Engineer: The target is an HPt domain-containing protein from Candidatus Marinimicrobia.

Target sequence: MTEDYLNDPEFIIIRREYLDDLRAKAPENLASAQAGNFEPVRTFGHNLKGNGTSFGFQRISELGADIEKAAIEGAQDILLDRLPKLIEFLGEVTL

Starting nanobody, numbered sequentially: QVQLQESGGGLVQPGGSLRLSCAASGTSIEGLIVGWYRQAPGKERELVASILGADFIRYAESVEGRFTISRDNVKNTLYLQMNSLKPEDTAMYYCRDYMHMSWGQGTQVTVSS

Computed backbone of the complex, before any changes:
């Protein structure tokens, strides 16, 4: 399987929509983690882990795995470190 | 070799429903990035709906709330449930596998006014 599809003009549009969706959701998940509400954060992390690489963003999958694990373990301090890093990455990436 | 075969098109009255199918062969549809496009006469092909896994689904504004994209990994098939059909939905509908850059042959949907 090649990654030729990542640069297909029609798929770049979808990749941008994925990033915009995450940009909207990541601050909401940071707020949930701050409030100690880890269940939605676990789901968010799980989905980041599964989807990031398919859209061409290995870093998103790596952060997703950390976020999922931290949410499962109730490690709020890790969530409050990793979610801002995700937000920062999302602000830096452009297509 | 990835092959996509659409079916389920036809003639329907406004307000009616159809379910389109896209049978995949040569690859598992699970984990693919797949979608439905349509092309009306004299218009450019446009994205209707796309799906990656269960959690990232995108719809064109014109169909949101009326169409539902889904897949069945056992049957290796992508679906488009189309409800509340309008004459403006008349088009040839195609499925696409982005990761293999493959298109189906299309199935015609006609909504008579």
């Amino acid at each position: 399987m090649t990654e030729d599809y990542l640069n297909d003009p029609e798929f770049i549009i979808i990749r941008r929509e994925y990033l915009d969706d995450l940009r909207a959701k990541a601050p909401e998940n940071l707020a949930s983690a701050q409030a100690g509400n880890f269940e939605p954060v676990r789901t968010f992390g799980h989905n980041l882990k599964g989807n990031g690489t398919s859209f061409g963003f290995q870093r998103i999958s790596e952060l997703g795995a950390d976020i999922e694990k931290a949410a499962i373990e109730g490690a709020q301090d890790i969530l409050l470190d990793r979610l801002p890093k995700l937000i920062e990455f999302l602000g830096e990436v452009t297509l | 070799q990835v092959q996509l075969q659409e079916s389920g098109g036809g003639l329907v009255q406004p307000g009616g429903s159809l379910r389109l199918s896209c049978a995949a062969s040569g690859t598992s549809i699970e984990g693919l990035i797949v979608g439905w496009y349509r092309q009306a006469p004299g218009k450019e092909r446009e994205l209707v709906a796309s799906i990656l896994g269960a959690d990232f689904i995108r719809y064109a504004e014109s169909v949101e709330g009326r169409f539902t994209i889904s897949r069945d990994n056992v049957k290796n098939t992508l679906y488009l449930q189309m409800n509340s059909l309008k004459p403006e939905d008349t088009a040839m509908y195609y499925c696409r596998d982005y990761m293999h850059m493959s298109w189906g042959q299309g199935t015609q949907v006609t909504v008579s006014s």

Analyst: All structures and binding outcomes here are computed, not measured.

Engineer: What is the predicted binding consequence of Y98S in the nanobody's CDR3?

Analyst: None. Tyr98 rests against target Phe11 and Ile14, while the smaller serine reaches only Phe11. New contacts from binder Arg45 and Trp103 to target Glu10 may offset the loss. The starting design remains the running best.

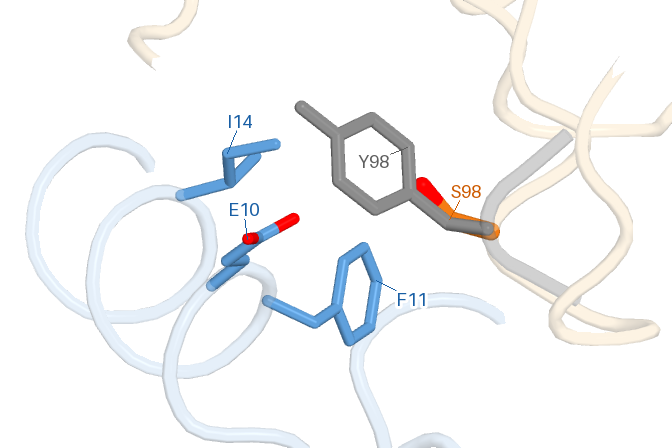
Y98S near target Glu10, Phe11 and Ile14, with the old side chain gray, the new one orange and target residues blue. In every panel, a dashed line is a polar contact in that particular model; the discussion ignores those that don't recur across predictions.

Engineer: Would D55S in CDR2 with H100I in CDR3 be a step backward?

Analyst: Yes, predicted binding worsens. Asp55 hydrogen-bonds to target Asn47, whereas His100 has no stable partner. The variant cannot be placed reliably, so neither change can be singled out.

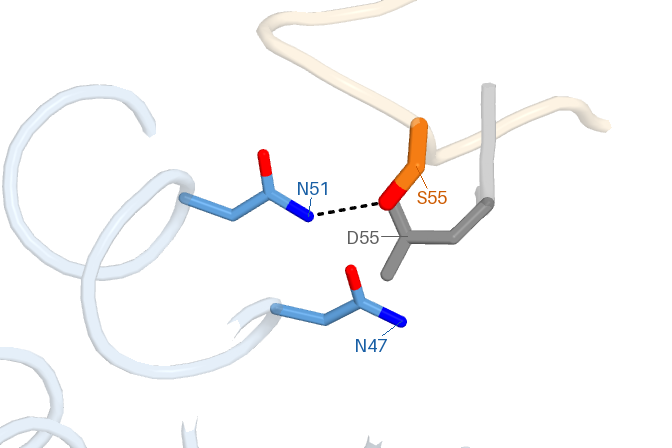
D55S near target Asn47 and Asn51.

Engineer: If the running best acquires F56Y in CDR2 and Y98K, which way does binding move?

Analyst: Downward, the predictions say. Phe56 lies against target Ile14, Glu17, Tyr18, Asp21 and Phe55. Adding a hydroxyl there, or a charge at 98, could disturb nonpolar packing, but the variant's position is too uncertain to tell.

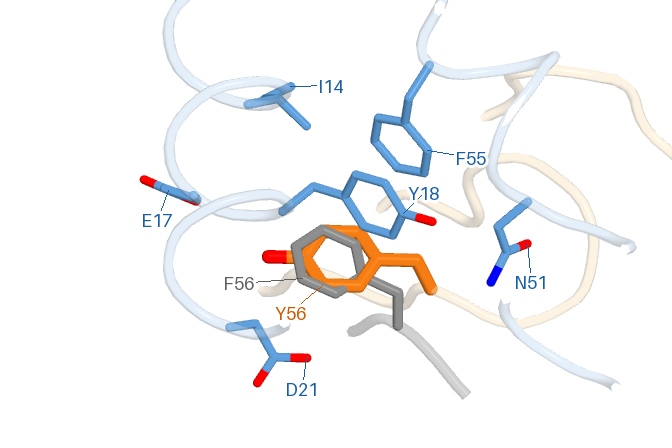
F56Y near target Ile14, Glu17, Tyr18, Asp21 and Phe55.

Engineer: Will R58W in CDR2 with Y98W let the binder engage more strongly?

Analyst: No, about as strongly in the prediction. Trp58 trades arginine's salt bridge to target Glu17 for packing against Ile14 and Glu17, and Trp98 additionally reaches target Tyr5. Gains and losses may cancel, and neither change is kept.

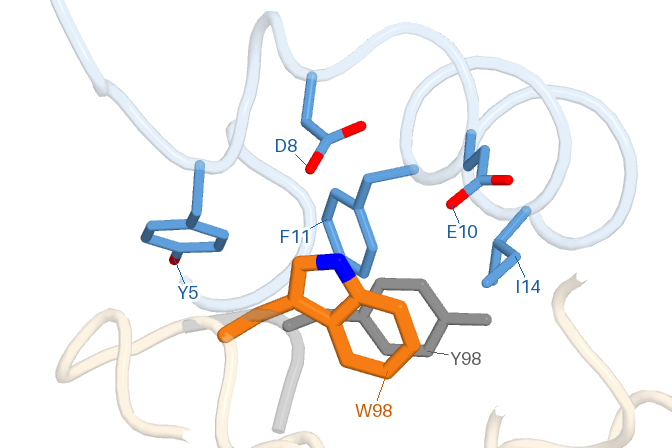
Y98W near target Tyr5, Phe11 and Ile14.

Engineer: What is the expected consequence of G53T in CDR2?

Analyst: Improvement, and a large one. Gly53 makes no lasting contact, but threonine nestles against target Tyr18, Asn51 and Phe55, probably filling space that glycine leaves empty. Its neighbours adjust, with binder Leu52 leaving target Asn51 for Ile14. This becomes the running best.

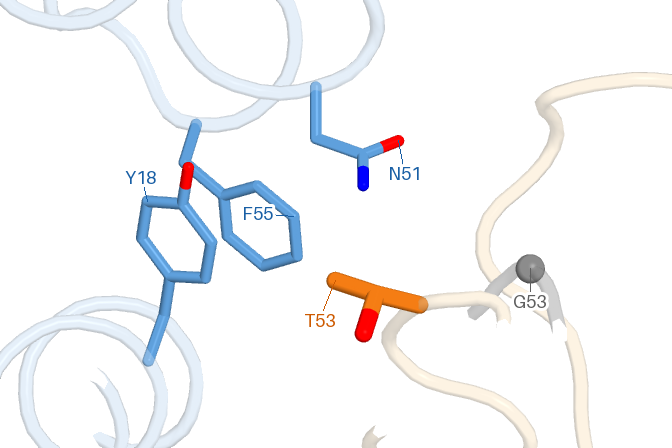
G53T near target Tyr18, Asn51 and Phe55, with the old binder laid onto the new pose.

Engineer: Would M99F in CDR3 set this binder back?

Analyst: Yes, modelled binding worsens sharply. Both side chains touch target Tyr5 and Ser54, so the contacts don't explain it. A rigid ring may fit poorly there.

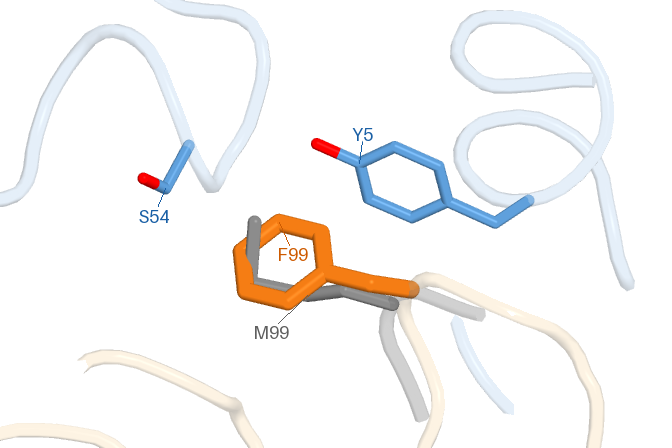
M99F near target Tyr5 and Ser54.

Engineer: Suppose the running best gains F56G and R58F. Where does binding go?

Analyst: Down, by the predictions. Phe56 covers target Glu17, Tyr18 and Asp21, while glycine only grazes Asp21 and Lys25. Phe58 touches Glu17 but cannot replace arginine's salt bridge. Either loss could contribute.

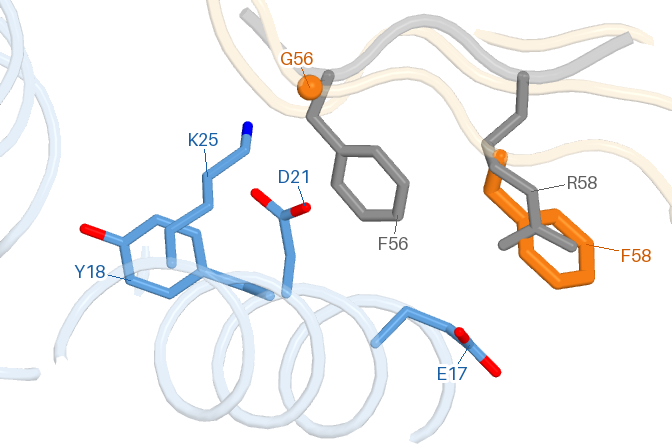
F56G and R58F near target Glu17, Tyr18, Asp21 and Lys25.

Engineer: Will F56A with R96F in CDR3 strengthen the grip?

Analyst: No, it is predicted to be much weaker. The pair removes the ring at 56 and the charge that pairs Arg96 with target Glu10. No dependable binding arrangement emerges, so their separate effects are unknown.

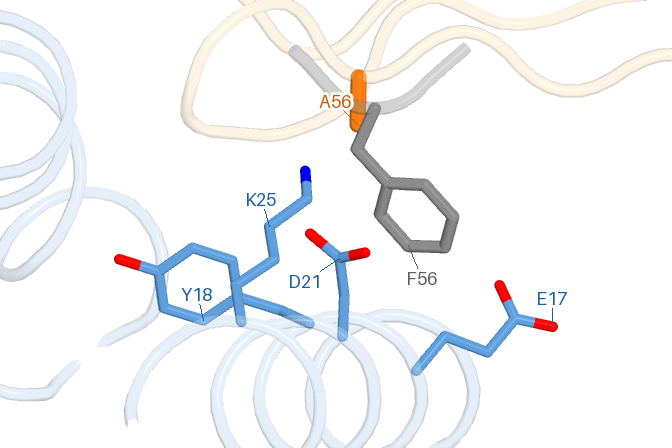
F56A near target Glu17, Tyr18, Asp21 and Lys25, with the variant laid onto the earlier design's pose.

Engineer: What is the computed effect of R96K?

Analyst: None. Lysine preserves the salt bridge to target Glu10, suggesting that either positive side chain serves in this setting. Arg96 stays in the running best.

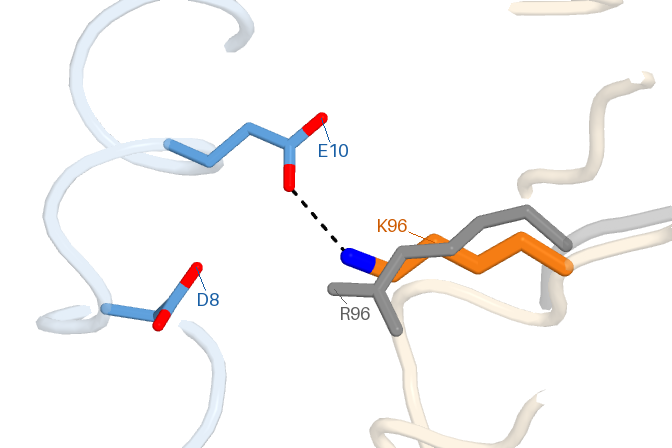
R96K near target Asp8 and Glu10.

Engineer: Would S28I in CDR1, together with F56L and M99I, be a step backward?

Analyst: No, a predicted step forward, and all three are carried on. Position 28 has no stable contact either way. Leu56 retains target Asp21 but releases Glu17 and Tyr18, while Ile99 retains target Tyr5 and releases Ser54. These reduced contacts don't explain the gain, and no single change can take the credit.

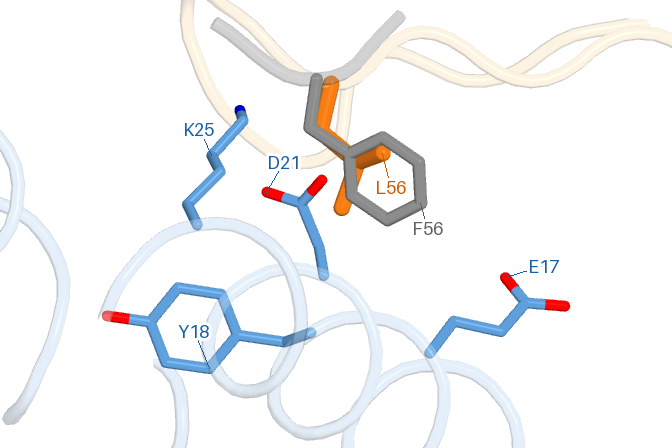
F56L near target Glu17, Tyr18, Asp21 and Lys25.

Engineer: If the running best takes Y98K alone, which way does binding move?

Analyst: Steeply downward in the model. Lysine still touches target Phe11 and Ile14, as tyrosine does. Since serine and tryptophan are tolerated in earlier rounds, the likely cost is a charge against this nonpolar patch.

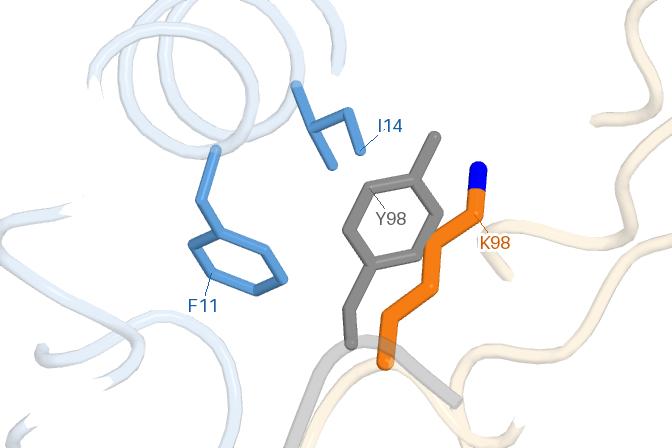
Y98K near target Phe11 and Ile14.

Engineer: Will L52I in CDR2 with R96K make the binder engage more strongly?

Analyst: Yes, more strongly as modelled, giving a new running best. Leu52 touches target Ile14, and isoleucine adds Glu17 and Phe55. Lys96 forms a salt bridge with target Asp8, which Arg96 by now only brushes. R96K alone is neutral earlier, hinting that isoleucine's shape helps, though the surrounding design differs.

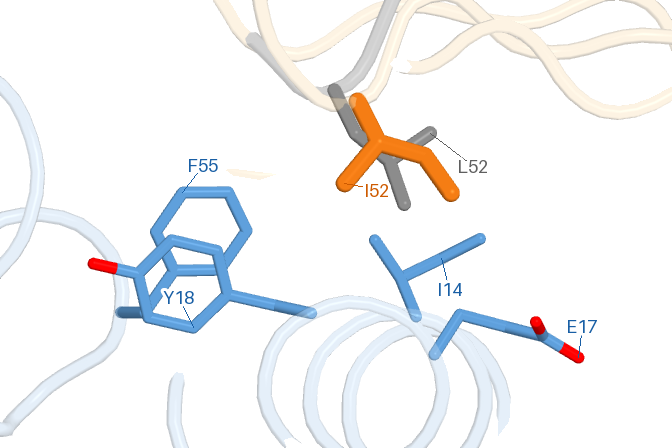
L52I near target Ile14, Glu17, Tyr18 and Phe55.

Engineer: What is the predicted consequence of S50V and R58H in CDR2, plus M101F in CDR3?

Analyst: Decline, a large one. Val50 meets target Ile14 more fully than serine does, and Phe101 keeps methionine's contacts with target Asp4, Tyr5 and Asp8. However, His58 replaces the salt bridge to target Glu17 with a hydrogen bond, and binder Asp55 loses its bond to target Asn47. Those weakened polar links may contribute.

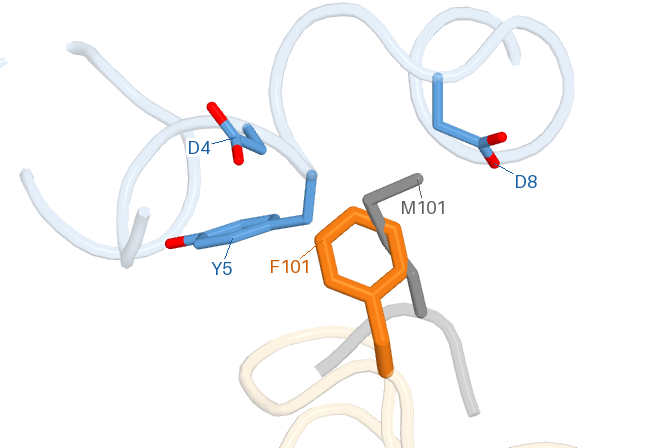
M101F near target Asp4, Tyr5 and Asp8.

Engineer: Would L56F with K96R, restoring both original residues, be a step backward?

Analyst: Yes, predicted binding worsens greatly. Phe56 adds target Glu17 to leucine's Asp21 contact, and Arg96 keeps the salt bridge to target Asp8. Nothing in those contacts accounts for the drop.

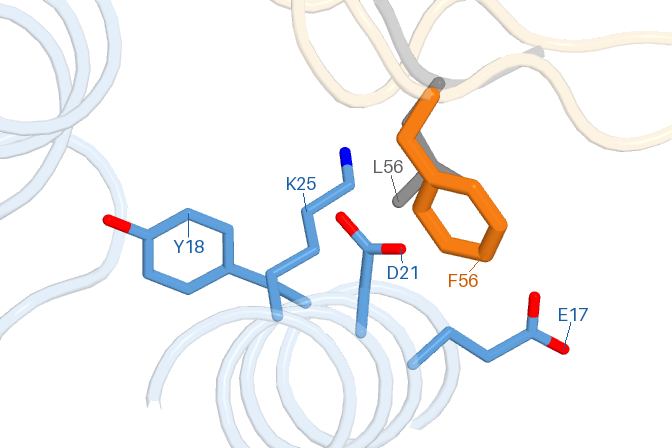
L56F near target Glu17, Tyr18, Asp21 and Lys25.

Engineer: And if the running best acquires L56F with Y98F, where does binding head?

Analyst: Downward, the predictions indicate. Phe56 again adds target Glu17, and Phe98 keeps tyrosine's contacts with target Glu10, Phe11 and Ile14. Both rounds restoring Phe56 lose ground, suggesting leucine fits this design better, although neither isolates it.

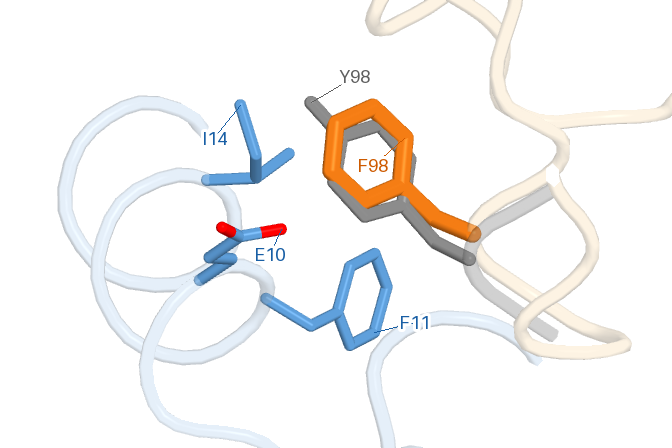
Y98F near target Glu10, Phe11 and Ile14.

Engineer: Will I52V, Y98L and I99K together tighten binding?

Analyst: No, it is expected to be far weaker. The shorter Val52 loses target Glu17, Leu98 loses target Glu10, and Lys99 puts a charge beside target Tyr5 in place of a nonpolar contact. Binder Lys96 also switches from target Asp8 to Glu10. The causes cannot be separated.

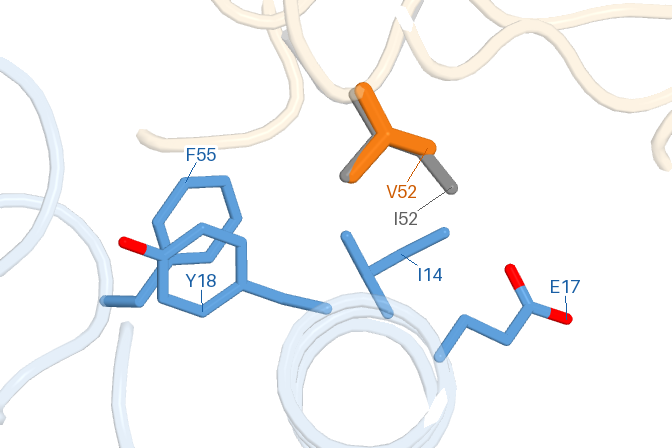
I52V near target Ile14, Glu17, Tyr18 and Phe55.

Engineer: In brief, what is the computed consequence of I52R?

Analyst: A large decline. Ile52 sits against target Ile14, Glu17 and Phe55, while the arginine variant finds no reliable placement. A long, charged side chain probably suits this largely nonpolar spot badly, despite the nearby glutamate.

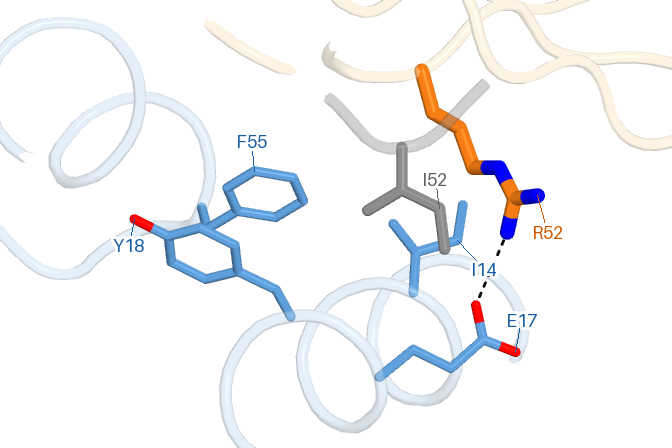
I52R near target Ile14, Glu17, Tyr18 and Phe55.

Engineer: Which design is best overall?

Analyst: The one carrying S28I, L52I, G53T, F56L, R96K and M99I. It is predicted to bind far better than the start, with a confidently modelled interface.

Its sequence is: QVQLQESGGGLVQPGGSLRLSCAASGTIIEGLIVGWYRQAPGKERELVASIITADLIRYAESVEGRFTISRDNVKNTLYLQMNSLKPEDTAMYYCKDYIHMSWGQGTQVTVSS

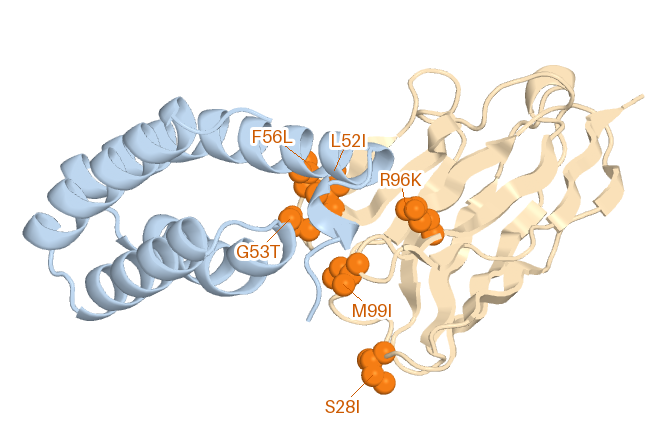
The final complex, with the target pale blue, the binder pale orange and side chains that differ from the start as orange spheres.

Engineer: What does this target want from a binder?

Analyst: The predictions favor close packing on its helical patch of Phe11, Ile14, Tyr18 and Phe55. Binder Ile33, Ile52, Thr53 and Tyr98 cover it, with threonine in place of glycine at 53 the clearest single gain. Alongside, they favor nonpolar side chains: Leu56 against target Asp21, and Ile99 and Met101 against target Tyr5.

Around that patch, the favored design pairs positive charges with the target's acids, Arg58 with Glu17 and Lys96 with Asp8, while binder Asp55 hydrogen-bonds to target Asn47.

The predictions argue against arginine at 52, lysine at 98 and phenylalanine at 99, and less directly against restoring Phe56. Extra contacts alone do not ensure better predicted binding.